Designing an antibody against an archaeal winged helix-turn-helix protein

The target is a winged helix-turn-helix transcriptional regulator from a Euryarchaeota archaeon, and the sequence used may be just one domain of it.

Target sequence: MYRAQLFEDTQAIGIMLVLLKEGRIFTTELSSRLAKGAGTTISRVRSLVAEDLIMEERETEFPRRKFLELTPKGRAVAEKLAEIEEILNGGGE

The site spans helix residues Val49, Ala50, Pro72, Lys73, Arg75 and Glu79, strand residues Ile54 to Glu57, Glu69 and Leu70, and loop residues Arg24, Asp52 and Thr71. The binder is an antibody Fv.

Starting heavy and light chains: VH: EVQLVESGGGLVKPGGSLKLSCAASGFTFSDYYMSWVRQTPEKRLEWVAMISSNGGTTYYPDSVKGRFTISRDNAKNTLYLQMSSLRSEDTAMYYCARFSLSQIFQYWGQGTLVTVSA VL: DIQMTQSPASQSASLGESVTITCLASQTISKYLAWYQQKPGKSPQLLIYAADNLADGVPSRFSGSGSGTKFSFKISSLQAEDFVSYYCQQSYDMPLTFGGGTKLEIK

Computed backbone of the complex, before any changes:
Amino acid sequence: MYRAQLFEDTQAIGIMLVLLKEGRIFTTELSSRLAKGAGTTISRVRSLVAEDLIMEERETEFPRRKFLELTPKGRAVAEKLAEIEEILNGGGE
Amino acid sequence: EVQLVESGGGLVKPGGSLKLSCAASGFTFSDYYMSWVRQTPEKRLEWVAMISSNGGTTYYPDSVKGRFTISRDNAKNTLYLQMSSLRSEDTAMYYCARFSLSQIFQYWGQGTLVTVSA
Amino acid sequence: DIQMTQSPASQSASLGESVTITCLASQTISKYLAWYQQKPGKSPQLLIYAADNLADGVPSRFSGSGSGTKFSFKISSLQAEDFVSYYCQQSYDMPLTFGGGTKLEIK
Repeated sequence: MYRAQLFEDTQAIGIMLVLLKEGRIFTTELSSRLAKGAGTTISRVRSLVAEDLIMEERETEFPRRKFLELTPKGRAVAEKLAEIEEILNGGGE
Repeated sequence: EVQLVESGGGLVKPGGSLKLSCAASGFTFSDYYMSWVRQTPEKRLEWVAMISSNGGTTYYPDSVKGRFTISRDNAKNTLYLQMSSLRSEDTAMYYCARFSLSQIFQYWGQGTLVTVSA
Repeated sequence: DIQMTQSPASQSASLGESVTITCLASQTISKYLAWYQQKPGKSPQLLIYAADNLADGVPSRFSGSGSGTKFSFKISSLQAEDFVSYYCQQSYDMPLTFGGGTKLEIK
């Protein structure tokens, strides 16, 4: 099976592209950008972290929010996904 | 308090091998990417290896690829760098560093000196 | 590989003055740039991340700016402890690379 099939999962591509555009953001903000339930976003982030595509860190002080960011591997993958998006949107030569 | 303590440096002849260790404390080690960064006698900083939180992904520059192996033991909160086929240009202070969000080295150890000399 | 050209290599200045250090990237690195301070005999310490954000506990006399290929680091109202070495580092693409450093010396 192709490793790229992980992007058949709901929101997987969307999460990568939002992080590529926004850089570091909170998990709650990511959920709101994708207009899906927080449970779906959390589950998908977990799988992307397991693939070493996203890093997460929790703040040490209250309210201890969780930040997300693409890893170096994740950014390389997301840039290819953005190229695919450009082609699909008719981005000509 | 975040602490990173390197050990295992020393004098070695060209072609030799050496294994560095870094003991981590004061944070959840298994949550963070970790890296080795070296500083040459000319004071240039060079990144030499990085490993993902779970150890599944490793990164190396061409200058050390195939000669250096980064690894980690999350149960022991320890980062390692196995160095082989050492050359004089590998002489440096080797720092253990935590790679954090915004893709920066937020915490550094005190370093361990590696000298490669005939 | 992304080459970071840091200038000047050394700079003399007096207490209370301001200095600016520059890093040029060989290709765009967006805002993926950090600045470190290194005191003699010590490891580097993070000062600025993402080009212009001060790390926790860093005095406001330090600032960073820039995006793309040209980045600046400024120290306003130099204090005695600021006369040490400074490095930039890009994290846009692997391998991670550093500038050559700037040694700041008291005049």

Numbering runs sequentially along each chain. Antibody residues are marked heavy or light, and all others belong to the target. Nothing here is measured: the structures are computed, and every outcome is inferred from them.

At the start, heavy CDR-H2 hydrogen bonds to Asp52, CDR-H1 and CDR-H3 rest on the strands around Met55, and the light chain meets Pro72, Arg75 and Glu79. Each step alters the best design so far, called the parent, and is compared with it.

The first step combines heavy Asn54Ile in CDR-H2 with heavy Ser100Asp in CDR-H3, and predicted binding is much weaker. In the parent, heavy Asn54 grazes Ala50 and Asp52, while heavy Ser100 lightly touches Met55 and Glu57. The variant cannot be placed reliably on the target. An aspartate near Glu57 may be repelled, but the two substitutions are not separated, and both are dropped.

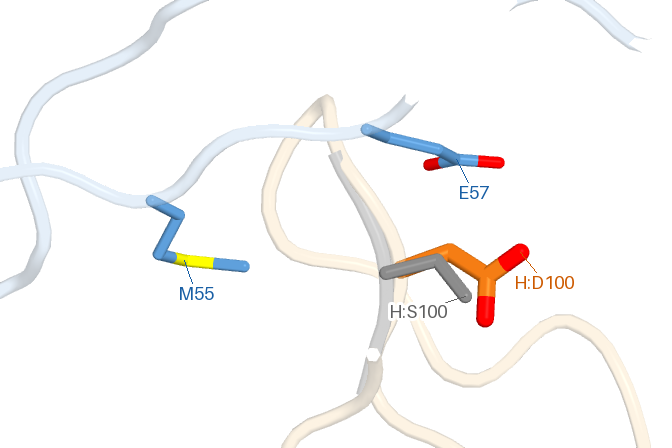
Heavy Ser100Asp near Met55 and Glu57, with the old side chain gray, the new one orange and target residues blue. Throughout, dashed lines are the polar contacts of just the one model drawn; the text goes by what most predictions agree on, which may be fewer bonds.

Heavy Leu101Tyr, in CDR-H3, ranks far lower. The leucine lies against Arg24, Met55, Glu57 and Phe67, and its backbone hydrogen bonds to Glu57. With tyrosine, the prediction finds no dependable binding arrangement. A large, rigid ring may not fit where the branched leucine does.

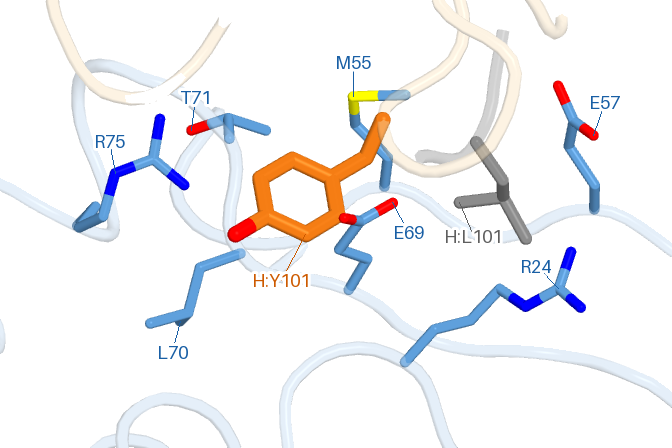
Heavy Leu101Tyr laid onto the parent's pose, among target residues including Arg24, Met55 and Glu57.

Heavy Leu101Phe also comes out far behind in the prediction. Again the leucine's contacts give way to an uncertain placement. Phenylalanine lacks tyrosine's hydroxyl, so the shared difficulty is probably the size or shape of the ring. Leucine stays.

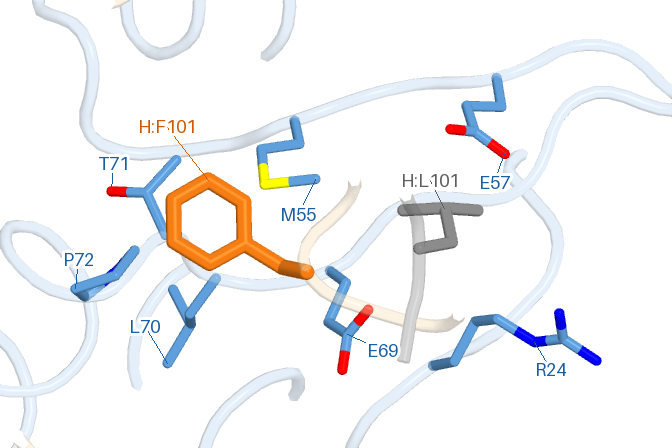
Heavy Leu101Phe laid onto the parent's pose, with Arg24, Met55, Glu57 and Glu69 among its neighbors.

With light Tyr92Arg and light Leu96Tyr together in CDR-L3, predicted binding is stronger. Light Tyr92 hydrogen bonds to Glu79 and, through its backbone, to Arg75. The arginine loses both bonds and brings its positive charge close to that of Arg75. Light Tyr96 brushes Pro72, where leucine has no lasting contact. Elsewhere, heavy Met50 settles against Pro72 and heavy Gln103 loses its bond to Arg75. Better coverage of the proline may help, but the contacts do not clearly explain the gain. Both substitutions enter the parent.

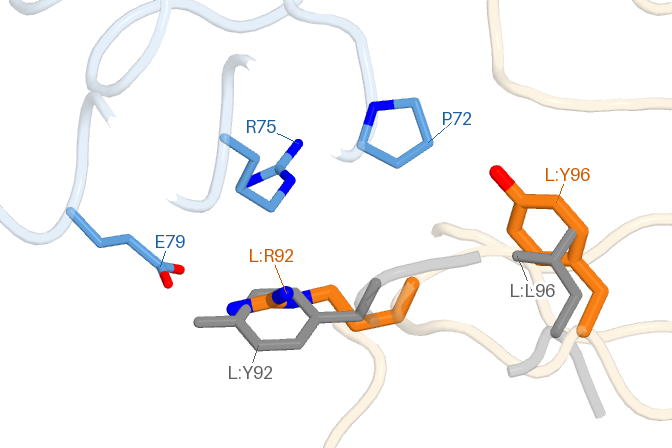
Light Tyr92Arg and Leu96Tyr beside Pro72, Arg75 and Glu79.

Heavy Ser53Asn, in CDR-H2, ranks higher and is kept. The serine makes no consistent contact, and the longer asparagine just reaches Asp52. Other hydrogen bonds rearrange: the heavy Ser102 backbone switches from Glu69 to Glu57, light Tyr32 picks up Glu69, and heavy Asn54 and Gln103 release the backbones of Ala50 and Leu70, respectively. The benefit may come from this resettling, since the direct contact is so slight.

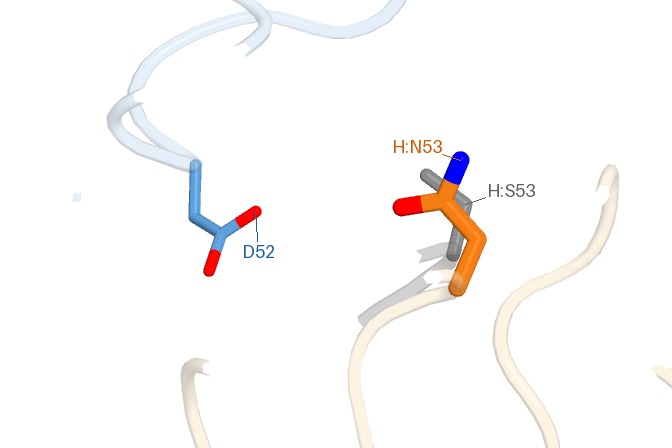
Heavy Ser53Asn next to Asp52.

Next door, heavy Ser52Gly makes predicted binding much weaker. The serine hydrogen bonds to Asp52, and glycine has no side chain to do so. Heavy Thr57 also loses its backbone bond to Asp52, heavy Tyr33 leaves Met55, and heavy Tyr59 no longer leans on Lys73. New contacts with Glu57, Glu69 and Leu70 do not compensate. In this parent the serine seems to help seat CDR-H2, and it is retained.

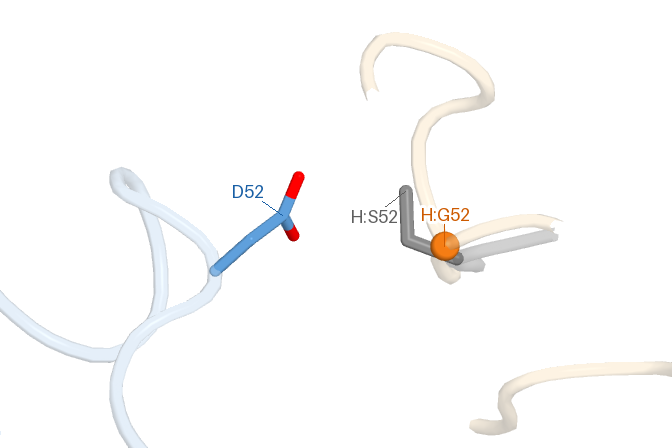
Heavy Ser52Gly beside Asp52.

Heavy Asp31Gly, in CDR-H1, falls far behind the parent in the prediction. Neither residue keeps a contact with the target, so the effect appears indirect. Heavy Tyr33 gains a hydrogen bond to Asp52, but heavy Thr57 loses its backbone bond and packing there, and heavy Met50 leaves Pro72. Glycine allows more backbone conformations and may unsettle the loops.

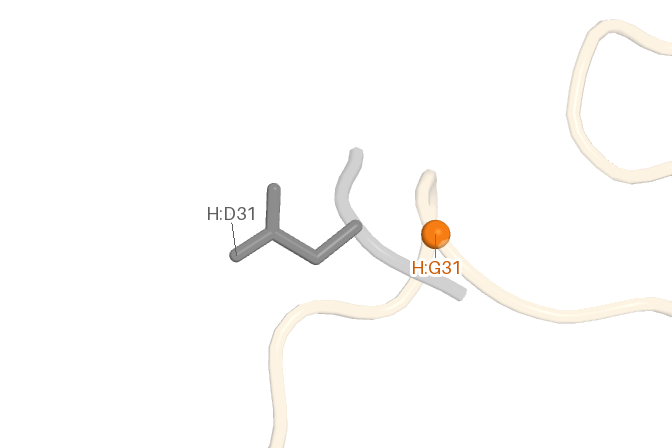
Heavy Asp31Gly, with no target residue close enough to be drawn.

Pairing heavy Asp31Gly with heavy Asn54Val likewise ranks far lower. The glycine still stands clear of the target, and the valine only skims Asp52, whereas asparagine also skims Ala50. The antibody shifts, gaining bonds to Glu69, Leu70 and Arg75 but losing those from heavy Ser52 and the heavy Thr57 backbone to Asp52. Since the glycine alone already causes a large drop, this step says little about valine. Neither is kept.

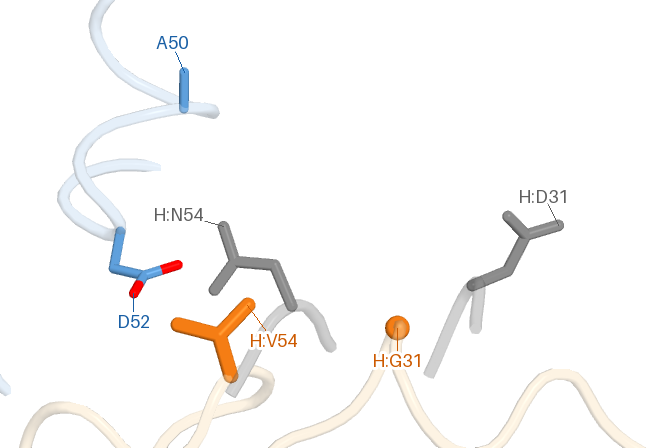
Heavy Asn54Val and Asp31Gly, shown with Ala50 and Asp52.

Light Tyr96Trp leaves predicted binding about the same. The tyrosine's faint contact with Pro72 disappears, and the larger tryptophan finds no steady replacement. That contact apparently contributes little, and the parent keeps its tyrosine.

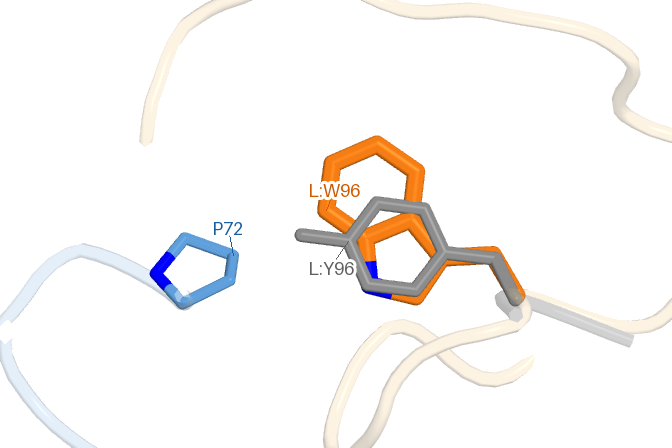
Light Tyr96Trp near Pro72.

A step with heavy Leu101Ser and light Asn53Leu ranks lower. The light position, in CDR-L2, is out of contact either way. Heavy Leu101 rests on Met55, Glu57, Phe67 and Glu69 in this parent. Serine keeps the backbone bond to Glu57 and adds hydrogen bonds to both glutamates, but no longer packs against Glu57 or Phe67. Light Arg92 gains a salt bridge with Glu79, while heavy Ser102 and light Tyr32 lose their bonds to Glu57 and Glu69, respectively. Reduced packing is a plausible cause, though the light substitution may contribute. The parent is unchanged.

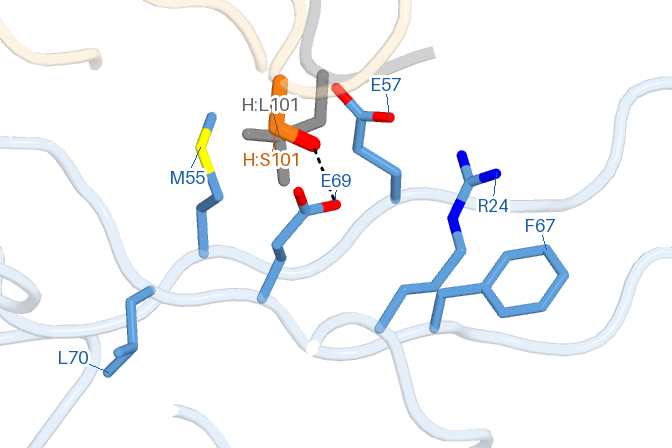
Heavy Leu101Ser among target residues including Met55, Glu57, Phe67 and Glu69.

Heavy Ser52Gly, Asn54Val and Ile104Pro, made together with light Ser91Tyr, come out ahead in the prediction. The antibody sits differently on the site. Heavy Gly52 gives up serine's hydrogen bond and only brushes Asp52, but heavy Val54 now presses against Ala50 and bonds to Asp52 through its backbone. Valine's small hydrophobic side chain suits alanine's methyl group. Heavy Pro104, in CDR-H3, stays off the target like the isoleucine it replaces. Light Tyr91, in CDR-L3, makes a backbone bond to Arg75 that the parent's serine lacks.

In the new position, heavy Tyr32 packs against Met55 and bonds to Glu57, heavy Tyr33 leaves Met55 and bonds to the Asp52 backbone, and heavy Met50 and Tyr59 move off Pro72. All four substitutions are carried forward, and none can take the credit alone. Heavy Ser52Gly, so costly by itself, is tolerated here, perhaps because the loop now holds Asp52 in another way.

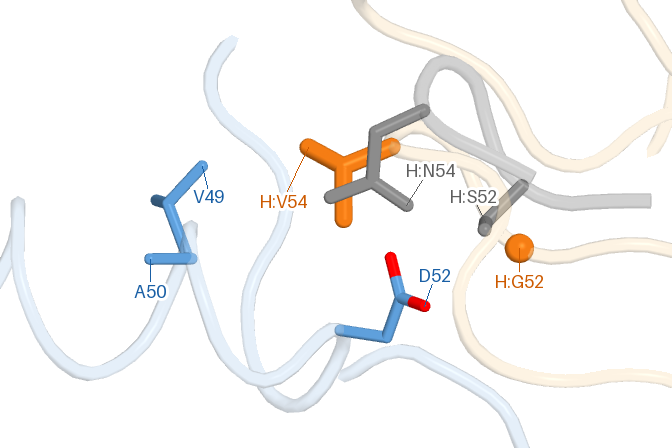
Heavy Asn54Val and Ser52Gly beside Val49, Ala50 and Asp52.

Predicted binding is stronger with heavy Asp31Ser, which joins the parent. The aspartate now lies at the edge of Met55, Glu56 and Glu57, and serine replaces these glancing contacts with a hydrogen bond to the Glu56 backbone. Heavy Thr28 takes over from heavy Tyr32 in bonding to Glu57, and heavy Ser100 stops packing against Met55. A neutral hydroxyl probably suits this acidic strand better than another negative charge. Unlike the glycine tried in the earlier pose, serine also avoids making the backbone much more flexible.

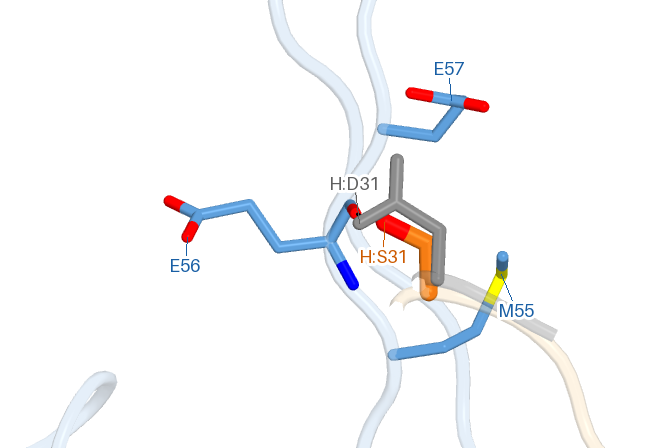
Heavy Asp31Ser alongside Met55, Glu56 and Glu57.

Heavy Gly56Thr, in CDR-H2, ranks about level with the parent. Glycine bonds to Asp52 through its backbone, and threonine does so through its side chain. This looks like an even trade, and glycine remains.

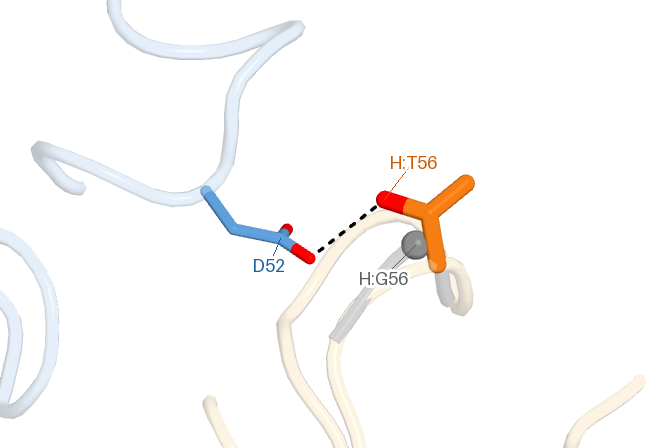
Heavy Gly56Thr next to Asp52.

Heavy Tyr33His with heavy Asn53Tyr gives much weaker predicted binding. In the parent, heavy Tyr33 of CDR-H1 lies across Asp52, Thr71 and Pro72, hydrogen bonding to Thr71 and the Asp52 backbone, while the heavy Asn53 backbone bonds to Asp52. The variant has no trustworthy docked position. Histidine may be too short to stand in for tyrosine, or the new ring may crowd CDR-H2. Both are discarded.

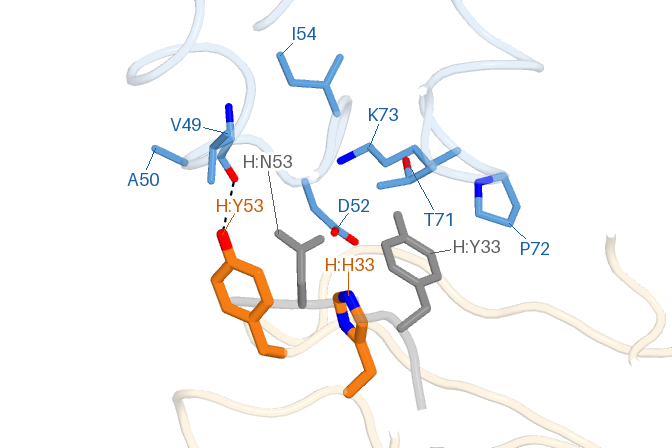
Heavy Asn53Tyr and Tyr33His with target residues including Ala50, Asp52, Thr71 and Pro72.

The prediction also puts heavy Tyr33Asn with heavy Tyr59Phe far behind, again without a reliable placement. Asparagine can hydrogen bond but lacks the reach and flat ring that heavy Tyr33 uses around Thr71. Heavy Tyr59, in CDR-H2, only grazes Lys73. Losing heavy Tyr33 is therefore the likelier cause, and it is shared with the previous step, although neither step isolates it. Both tyrosines stay.

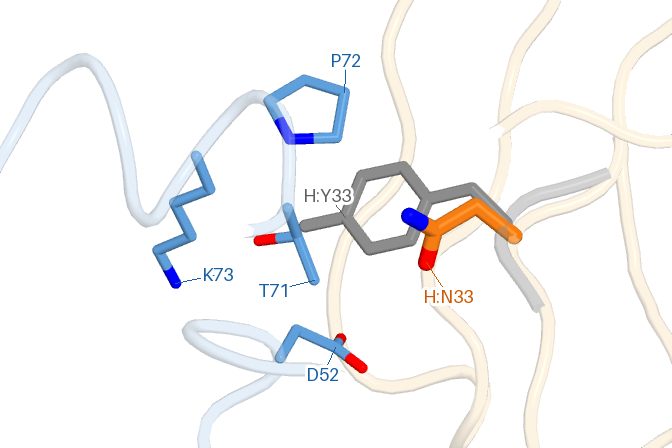
Heavy Tyr33Asn laid onto the parent's pose, near Asp52, Thr71, Pro72 and Lys73.

Heavy Phe99Met in CDR-H3 plus light Tyr32Glu in CDR-L1 ranks lower. Methionine rests on Pro72 as phenylalanine does, and glutamate stays against Arg75 while adding a salt bridge. Heavy Met50 gains contact with Pro72 as light Met94 loses it. The contacts do not readily explain the decline. Aromatic faces may cover proline and arginine better, and an exposed salt bridge often adds little because both charges must shed water. The pair is not adopted.

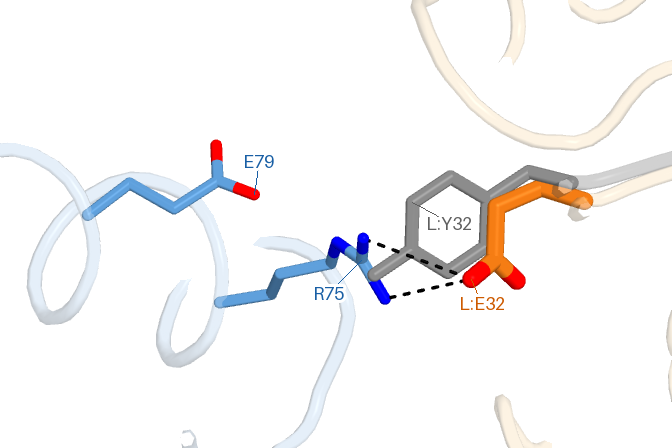
Light Tyr32Glu beside Arg75 and Glu79.

The best design overall is the parent formed by heavy Asp31Ser. It carries heavy Asp31Ser, Ser52Gly, Ser53Asn, Asn54Val and Ile104Pro, with light Ser91Tyr, Tyr92Arg and Leu96Tyr. Its predicted binding is much stronger than the starting design's, and its interface is modelled with confidence.

Final heavy and light chains: VH: EVQLVESGGGLVKPGGSLKLSCAASGFTFSSYYMSWVRQTPEKRLEWVAMIGNVGGTTYYPDSVKGRFTISRDNAKNTLYLQMSSLRSEDTAMYYCARFSLSQPFQYWGQGTLVTVSA VL: DIQMTQSPASQSASLGESVTITCLASQTISKYLAWYQQKPGKSPQLLIYAADNLADGVPSRFSGSGSGTKFSFKISSLQAEDFVSYYCQQYRDMPYTFGGGTKLEIK

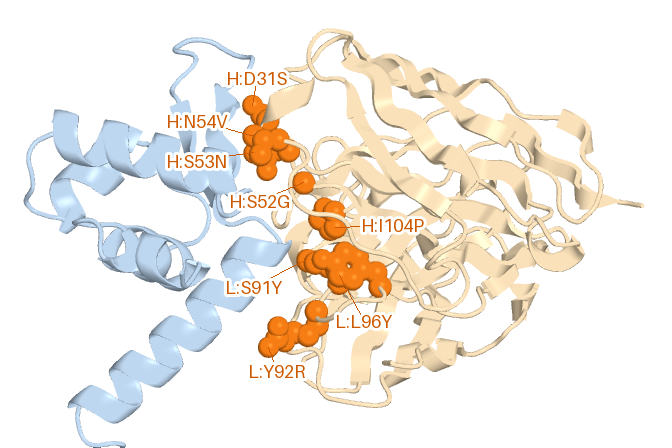
The whole final complex, with the target pale blue, the antibody pale orange and side chains that differ from the start as orange spheres.

The predictions favor a binder that surrounds Asp52 with hydrogen bond donors, here the backbones of heavy residues 53, 54, 56 and 57 and the heavy Thr57 hydroxyl, with heavy Val54 covering Ala50. They favor tyrosine at heavy 33, spanning Asp52, Thr71 and Pro72. Along the acidic strand they favor neutral hydroxyls, with heavy Ser31 at Glu56, Thr28 at Glu57 and Ser102 at Glu69, while heavy Tyr32 covers Met55.

The preferred design has hydrophobic side chains around Pro72: heavy Phe99, light Met94 and heavy Leu101, which now lies against Leu70, Thr71, Pro72 and Arg75. Light Tyr32 and the backbones of light 91 and 92 hold Arg75, and light Arg92 pairs with Glu79.

On evidence from the earlier pose, the predictions argue against aromatic rings at heavy 101, glycine at heavy 31, and removing heavy Ser52 on its own. Less certainly, they discourage smaller residues at heavy 33 or 101, added negative charge near Glu57, and trading close packing for extra polar contacts.